Q: What is the target?

A: It is a DUF1934 domain-containing protein from a Tissierellia bacterium, or possibly one domain of it. The binder is a nanobody.

Q: Here is the target sequence: MKSKVLIHMETVFDKNGEFEDRMVFFTEGEMEKCAGAYCYHYDESALYPSSEELVGMLEIGDGYVTRSVSGMESYVMHFREHHRDRVVLDSDYGPLKLTLLTEKIDSNLVEGLGKVKLTYQVIFAQTNKMMNEITITIEGQKQ

And here is the starting nanobody: EVQLVESGGGLVQAGGSLRLSCVASGITIRISFMAWYRQPPGNERDWVATIYGDNPDYADSVKGRFTVSRDNAKNTLYLQMNSLEPEDTATYYCWDYQRKIWGQGTLVTVSS

This is the structural model for those sequences.
Amino acid sequence: MKSKVLIHMETVFDKNGEFEDRMVFFTEGEMEKCAGAYCYHYDESALYPSSEELVGMLEIGDGYVTRSVSGMESYVMHFREHHRDRVVLDSDYGPLKLTLLTEKIDSNLVEGLGKVKLTYQVIFAQTNKMMNEITITIEGQKQ
Amino acid sequence: EVQLVESGGGLVQAGGSLRLSCVASGITIRISFMAWYRQPPGNERDWVATIYGDNPDYADSVKGRFTVSRDNAKNTLYLQMNSLEPEDTATYYCWDYQRKIWGQGTLVTVSS
Repeated sequence: MKSKVLIHMETVFDKNGEFEDRMVFFTEGEMEKCAGAYCYHYDESALYPSSEELVGMLEIGDGYVTRSVSGMESYVMHFREHHRDRVVLDSDYGPLKLTLLTEKIDSNLVEGLGKVKLTYQVIFAQTNKMMNEITITIEGQKQ
Repeated sequence: EVQLVESGGGLVQAGGSLRLSCVASGITIRISFMAWYRQPPGNERDWVATIYGDNPDYADSVKGRFTVSRDNAKNTLYLQMNSLEPEDTATYYCWDYQRKIWGQGTLVTVSS
């Protein structure tokens, strides 16, 4: 059973750093329960002014979040506390290789609705790192 | 509100040099993953160079001739192009990976 939801994502780049910056995204999506988790599909290209069609997917389960993008670009980010994930943004626009280290997941979902906060390091070239935070808020949308 | 504006393109003879600039607004270039791309006439965009922090990476075709750098105080990304060849003729674009935004481009023409 799929339900319509409103998805708000706020990304804080370099959290508590000297040059902290933010990106905010708001879109409609669909939610369904999948194998002990909640799965969400939405239009990822709504984040960007000139992208071709990109499909965003979230899977939020016990102790983890998986964020996937497919279309002109394809990549998957795996978030689980203290997990290192290697991500390659390999598209027509050239490669970017990153390591994500999940510091903390704060999840307050009831039947797939509510708020999830991810705090993670983005690491590249061994020594360069940035602390990021994504807050995902999911609200029901009923008619 | 986020903009990338390239400049510095023009006509140059083979063996010459140019420095391109990409001025950013609405983002903080110091913490951004930035790149230069180019689109030769009648062809697709090709990756030229990427930079985050002081850590650049280059396409094989430009290694040793091109240098990417930035000025955080001016929120500006640079591409220094030396030993230019006619094959370097293209419109050059800067790109921000995180916000997936392009500049308008600046044309470089290298004559033989």

What is the site like?

A: It spans strands and loops, with hydrophobic target residues such as Phe13, Phe19, Leu96, Phe124 and Met130 alongside acidic Asp14, Asp21 and Glu73. All structures and binding effects here are computed by a model, not measured. Numbering runs sequentially along each chain, without an antibody scheme, and mutations are always in the binder.

Q: What does I31G+K100M do?

A: It is predicted to be neutral, so the start remains the running best. In CDR1, Ile31 lies against target Phe13, Asp14, Phe19 and Met130, whereas glycine only grazes Phe19. In CDR3, Met100 gives up lysine's salt bridge to target Glu73, keeps Tyr48 and reaches Tyr75 and Leu89. The binder also repositions, so new hydrophobic contacts may offset the losses.

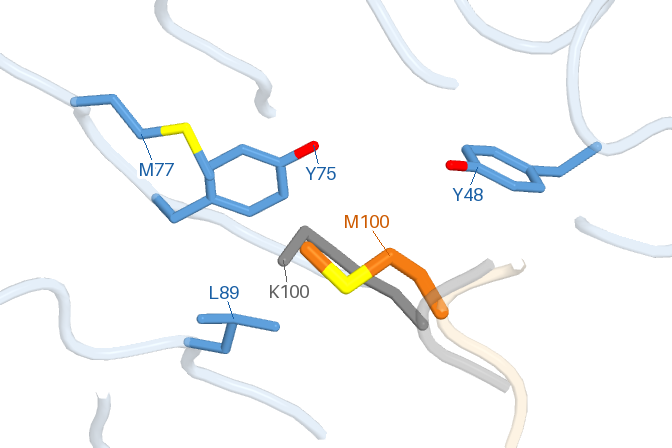
K100M near target Tyr48, Tyr75 and Leu89, with the old binder overlaid on the new pose; old side chains are gray, new ones orange and target residues blue. In every panel, a dashed line is a polar contact in that particular model; the text counts only contacts that most of the models share.

Q: And G26R+I31L+R99F?

A: This is expected to hurt and is dropped. The model cannot place the binder reliably, so the new contacts are unknown. Phenylalanine cannot reproduce the salt bridge from CDR3 Arg99 to target Asp21, or its side-chain hydrogen bonding to the Arg22 backbone, but either CDR1 mutation could also be responsible.

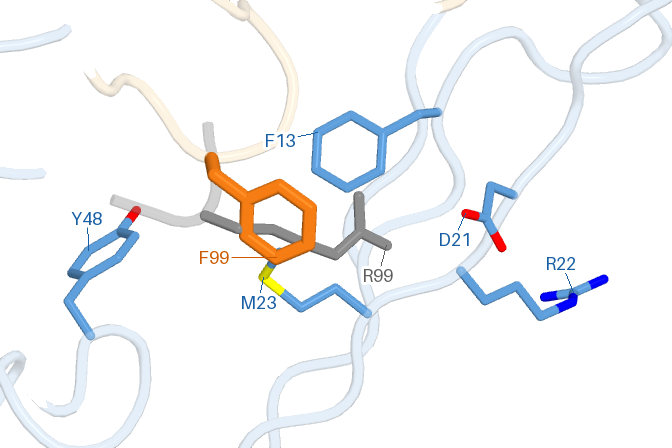
R99F with target Asp21, Arg22 and Met23.

Q: How does G26D+G53S fare?

A: Predicted affinity is about level, and the start stays. CDR1 position 26 only skims target Asp21 either way. In CDR2, Ser53 adds a hydrogen bond to target Asn128, without evident net gain.

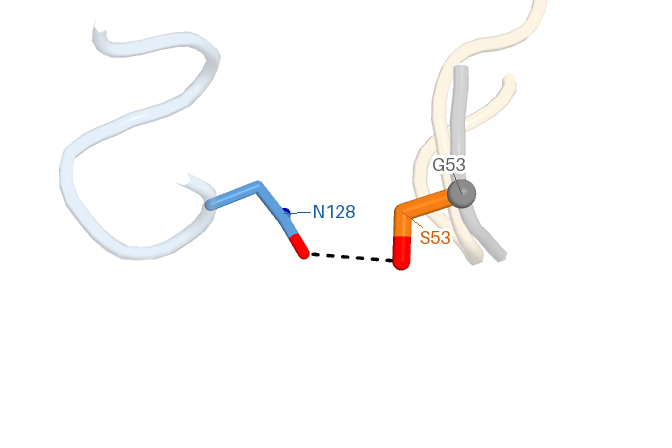
G53S beside target Asn128.

Q: What about T50G+Y52E+Y97F?

A: Predicted affinity falls steeply, with no dependable placement, and the variant is discarded. CDR2 Tyr52 rests on target Phe124, Asn128 and Met130, a largely nonpolar patch that plausibly disfavors glutamate. However, Thr50 and CDR3 Tyr97, both near target Leu96, change too, so the cause is uncertain.

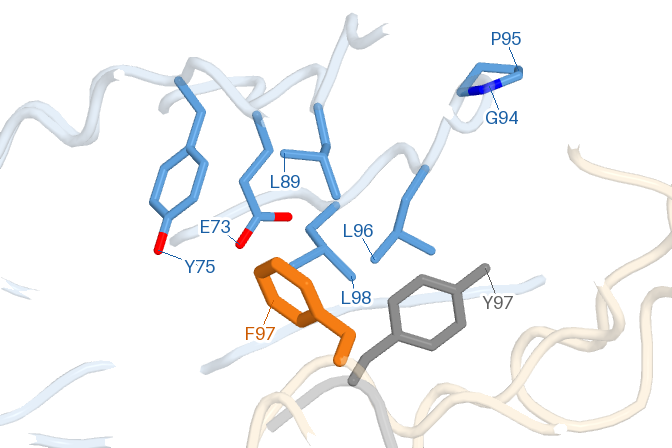
Y97F with target Leu89, Leu96 and Leu98.

Q: What happens with Y97E+R99H in CDR3?

A: It is predicted to be beneficial and becomes the running best. Glu97 keeps target Leu96 and adds Leu89, but sits near the like-charged Glu73. His99 loses arginine's salt bridge and hydrogen bond. Those changes hardly explain a gain, though new contacts elsewhere may contribute: binder Thr28 and Ile31 with target Asp21, and framework Arg45 with target Tyr93.

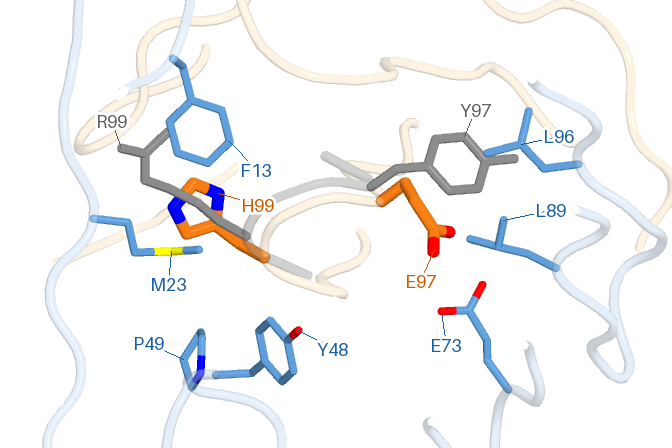
Y97E+R99H with target Met23, Glu73, Leu89 and Leu96.

Q: And I31L+T50Y+D54N?

A: It comes out behind in the prediction and is set aside. Leu31 holds none of isoleucine's contacts with target Phe13, Phe19, Asp21 and Met130, and binder Thr28 loses a hydrogen bond to Asp21. In CDR2, Tyr50 adds target Leu96 and Asn54 reaches Phe19, which suggests an altered seating that costs CDR1 its grip.

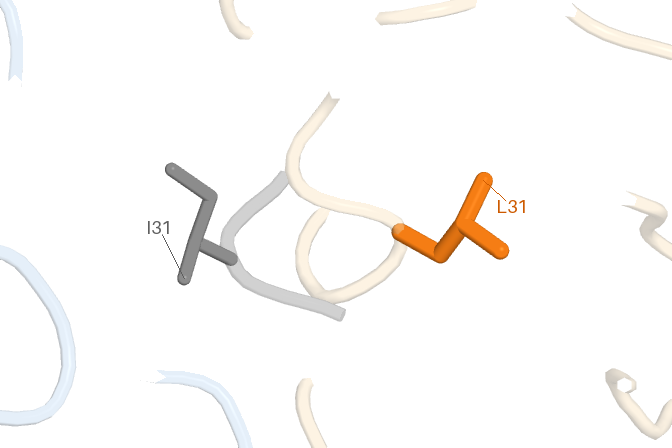
I31L, with the old binder overlaid on the new pose and no target residue near enough to draw.

Q: How about I31A+N55G+D57E?

A: Predicted affinity rises, and all three carry forward. Ala31 retains only target Phe13, while Glu57 stays against Phe124. Gly55 surrenders hydrogen bonds to target Thr127 and Asn128, but binder Tyr52 and Asp54 gain backbone hydrogen bonds to Asn128. Glycine's flexibility may let CDR2 settle differently, though its effect is not isolated.

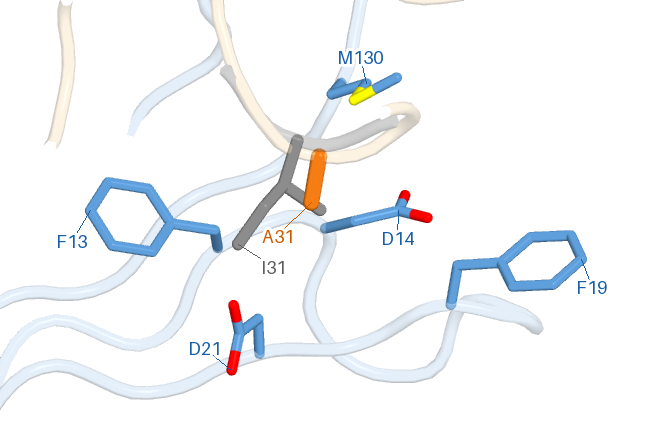
I31A with target Phe13, Phe19, Asp21 and Met130.

Q: What does S32N+Q98N+K100R do?

A: It is expected to be a weaker binder, so the running best stands. CDR1 position 32 stays off the target, and CDR3 position 98 keeps target Phe13. Arg100 preserves the Glu73 salt bridge, adds one to target Glu44 and hydrogen-bonds to Tyr48 and Tyr75. These richer contacts do not explain the decline.

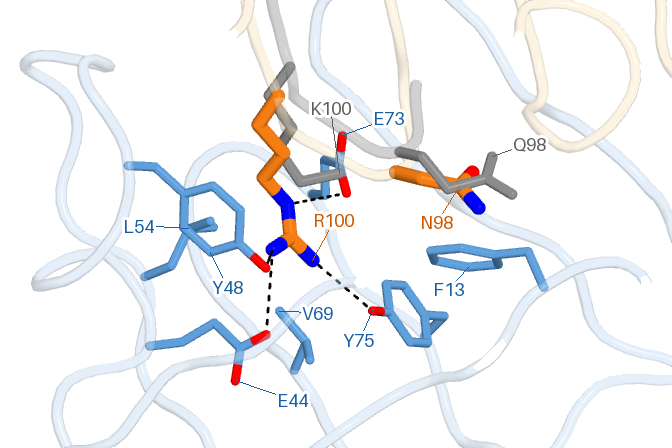
Q98N+K100R with target Phe13, Glu44, Tyr48, Glu73 and Tyr75.

Q: And T28I+R30Y+Q98N?

A: This comes out ahead in the prediction and is the new running best. In CDR1, Ile28 keeps target Phe19 and adds contact and a backbone hydrogen bond with Asp21. Tyr30 gives up arginine's salt bridge to target Asp14 but still covers Phe19 and Met130, which plausibly suit an aromatic ring. Asn98 again meets Phe13, and its presence here shows it is tolerable in this combination.

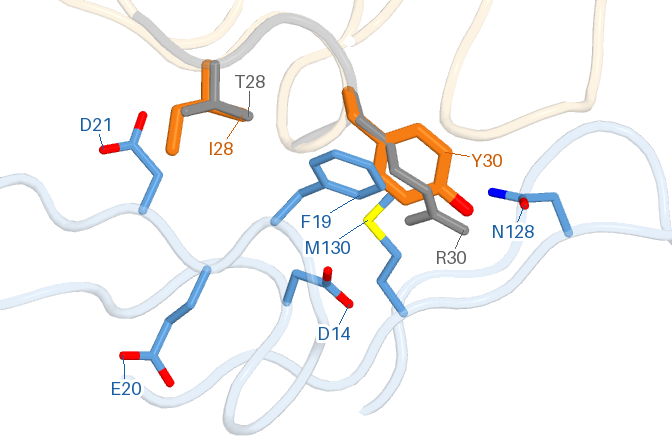
T28I+R30Y with target Asp14, Phe19, Asp21 and Met130.

Q: What about F33V+W95I?

A: It is predicted to be strongly deleterious, yields no trustworthy complex and is dropped. CDR1 Phe33 spans target Leu96, Leu98, Val122 and Phe124, a patch valine is probably too small to fill. Trp95, at the base of CDR3, has no consistent target contact but may support the binder's loops, so either loss could matter.

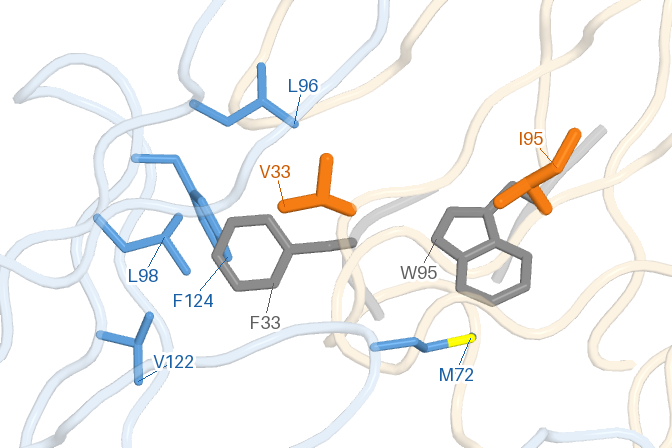
F33V+W95I with target Leu96, Leu98, Val122 and Phe124.

Q: How does Y52L+H99R fare?

A: It is expected to help, and both mutations join the running best. Leu52 keeps tyrosine's contacts with target Val122, Phe124 and Met130 and the backbone hydrogen bond to Asn128, so a ring seems unnecessary. Arg99 retains target Met23 and restores the Asp21 salt bridge and the bond to the Arg22 backbone. That may explain the gain, but the two mutations are not separated.

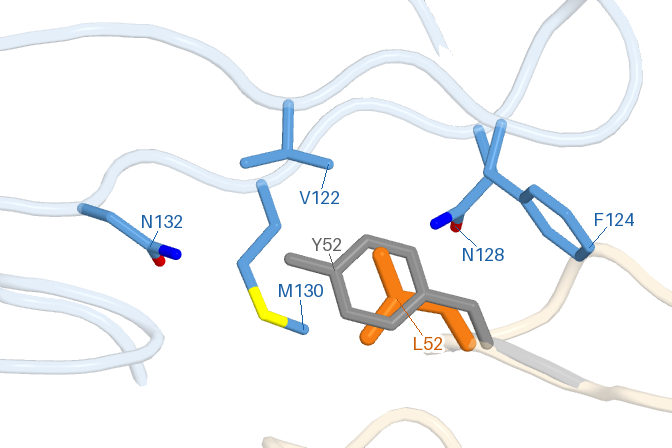
Y52L with target Val122, Phe124, Asn128 and Met130.

Q: And E57I+N98W?

A: Predicted affinity falls, and neither is kept. CDR2 Ile57 holds target Phe124 but loses Ala125, while Trp98 meets Phe13 as asparagine does. Binder Ala31 loses Phe13 and Phe33 loses target Val122, so the bulky indole may displace CDR1, despite new contacts with target Leu96 elsewhere.

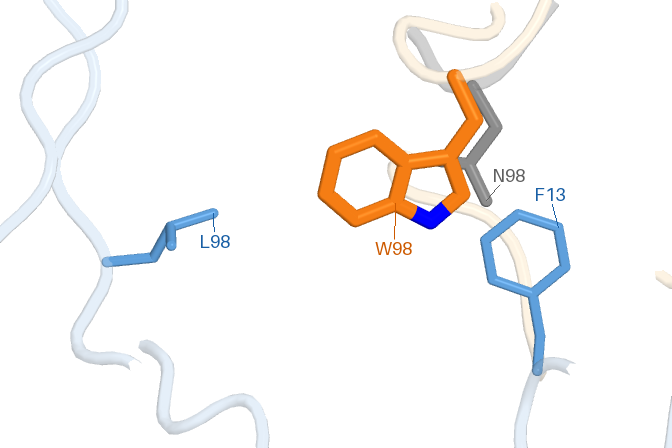
N98W with target Phe13 and Leu98.

Q: What happens with I27A+N98V+I101L?

A: It comes out far behind in the prediction and is discarded. CDR1 position 27 remains marginal to target Asp21. In CDR3, Val98 adds target Met23, but Leu101 slips from Pro49. Hydrogen bonds from binder Asp54 to target Asn128 and binder Arg99 to target Arg22 also vanish, suggesting a disturbance across several loops.

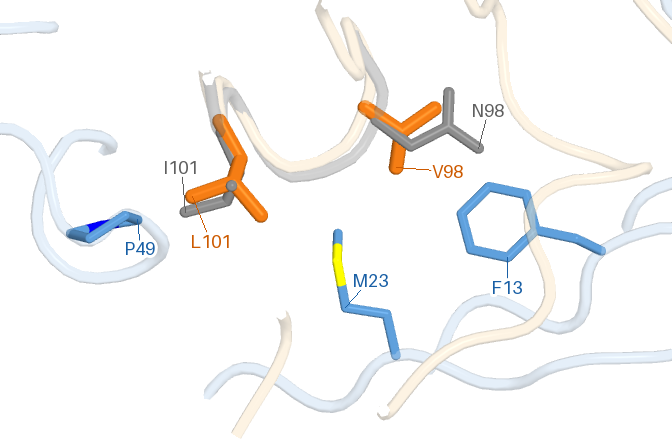
N98V+I101L with target Phe13, Met23 and Pro49.

Q: How about A31P+G53Y+K100R?

A: It is expected to be a much weaker binder, leaving the running best unchanged. Pro31 adds target Met130, Tyr53 reaches Phe124, and Arg100 bridges to both Glu44 and Glu73. Meanwhile, binder Phe33, Arg45 and Thr50 lose target Val122, Tyr93 and Phe124, respectively. A rigid proline or a bulky replacement for glycine could distort the loops, but no single cause is established.

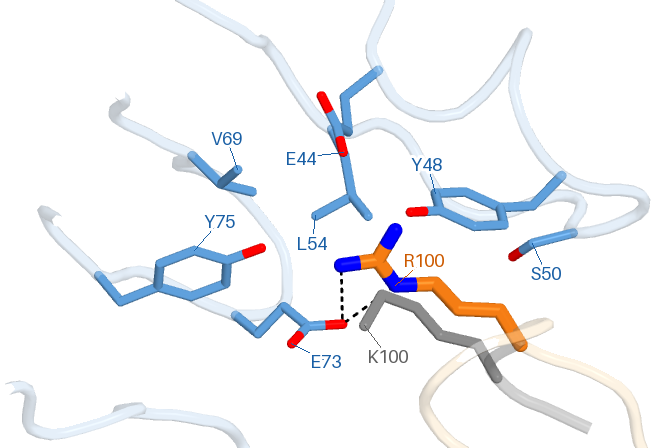
K100R with target Glu44, Tyr48, Leu54 and Glu73.

Q: And I28H+Y30E in CDR1?

A: It is predicted to be deleterious and is not kept. His28 still meets target Phe19 and Asp21 but lacks the backbone hydrogen bond. Glu30 loses target Met130 and brings negative charge near Asp14, probably causing repulsion. Binder Asp54 also loses its bond to target Asn128.

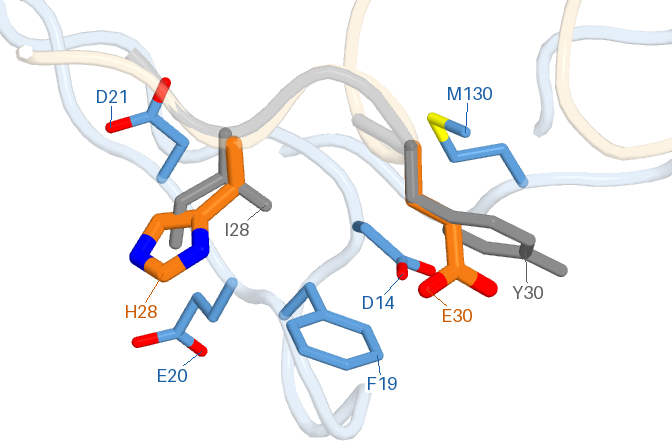
I28H+Y30E with target Asp14, Phe19, Asp21 and Met130.

Q: Which design is best overall?

A: The one carrying T28I+R30Y+I31A+Y52L+N55G+D57E+Y97E+Q98N, with Arg99 restored. It is predicted to bind far better than the start, with a confidently modelled interface.

Its sequence is: EVQLVESGGGLVQAGGSLRLSCVASGIIIYASFMAWYRQPPGNERDWVATILGDGPEYADSVKGRFTVSRDNAKNTLYLQMNSLEPEDTATYYCWDENRKIWGQGTLVTVSS

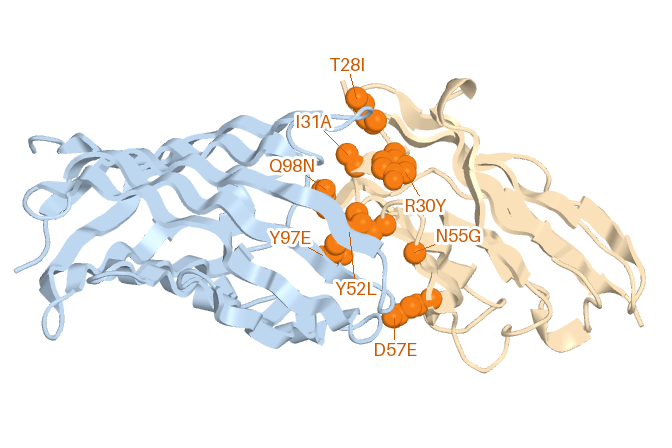
The final complex, with the target pale blue, the binder pale orange and side chains differing from the start as orange spheres.

Q: What does this target want from a binder?

A: The predictions favor hydrophobic coverage with a few polar anchors, although every variant combines mutations, so individual preferences are inferences. In CDR1, that means Ile28 and aromatic Tyr30 over target Phe19, small Ala31 by Phe13, and large Phe33 across Leu96, Leu98, Val122 and Phe124. In CDR2, they favor nonpolar Leu52 against target Phe124 and Met130, flexible Gly55, and backbone hydrogen bonds to Asn128.

In CDR3, they favor compact Asn98, Ile101 against target Pro49, and positive Arg99 and Lys100 facing Asp21 and Glu73. Those salt bridges appear useful but not indispensable, and the role of Glu97 remains unexplained. Framework Tyr37, Arg45 and Trp102 surround target Tyr93.

The predictions disfavor variants with glutamate at binder position 30 or 52, leucine or proline at 31, smaller side chains at 33 and 95, tyrosine at 53, tryptophan or valine at 98, or arginine at 100, even where these add contacts.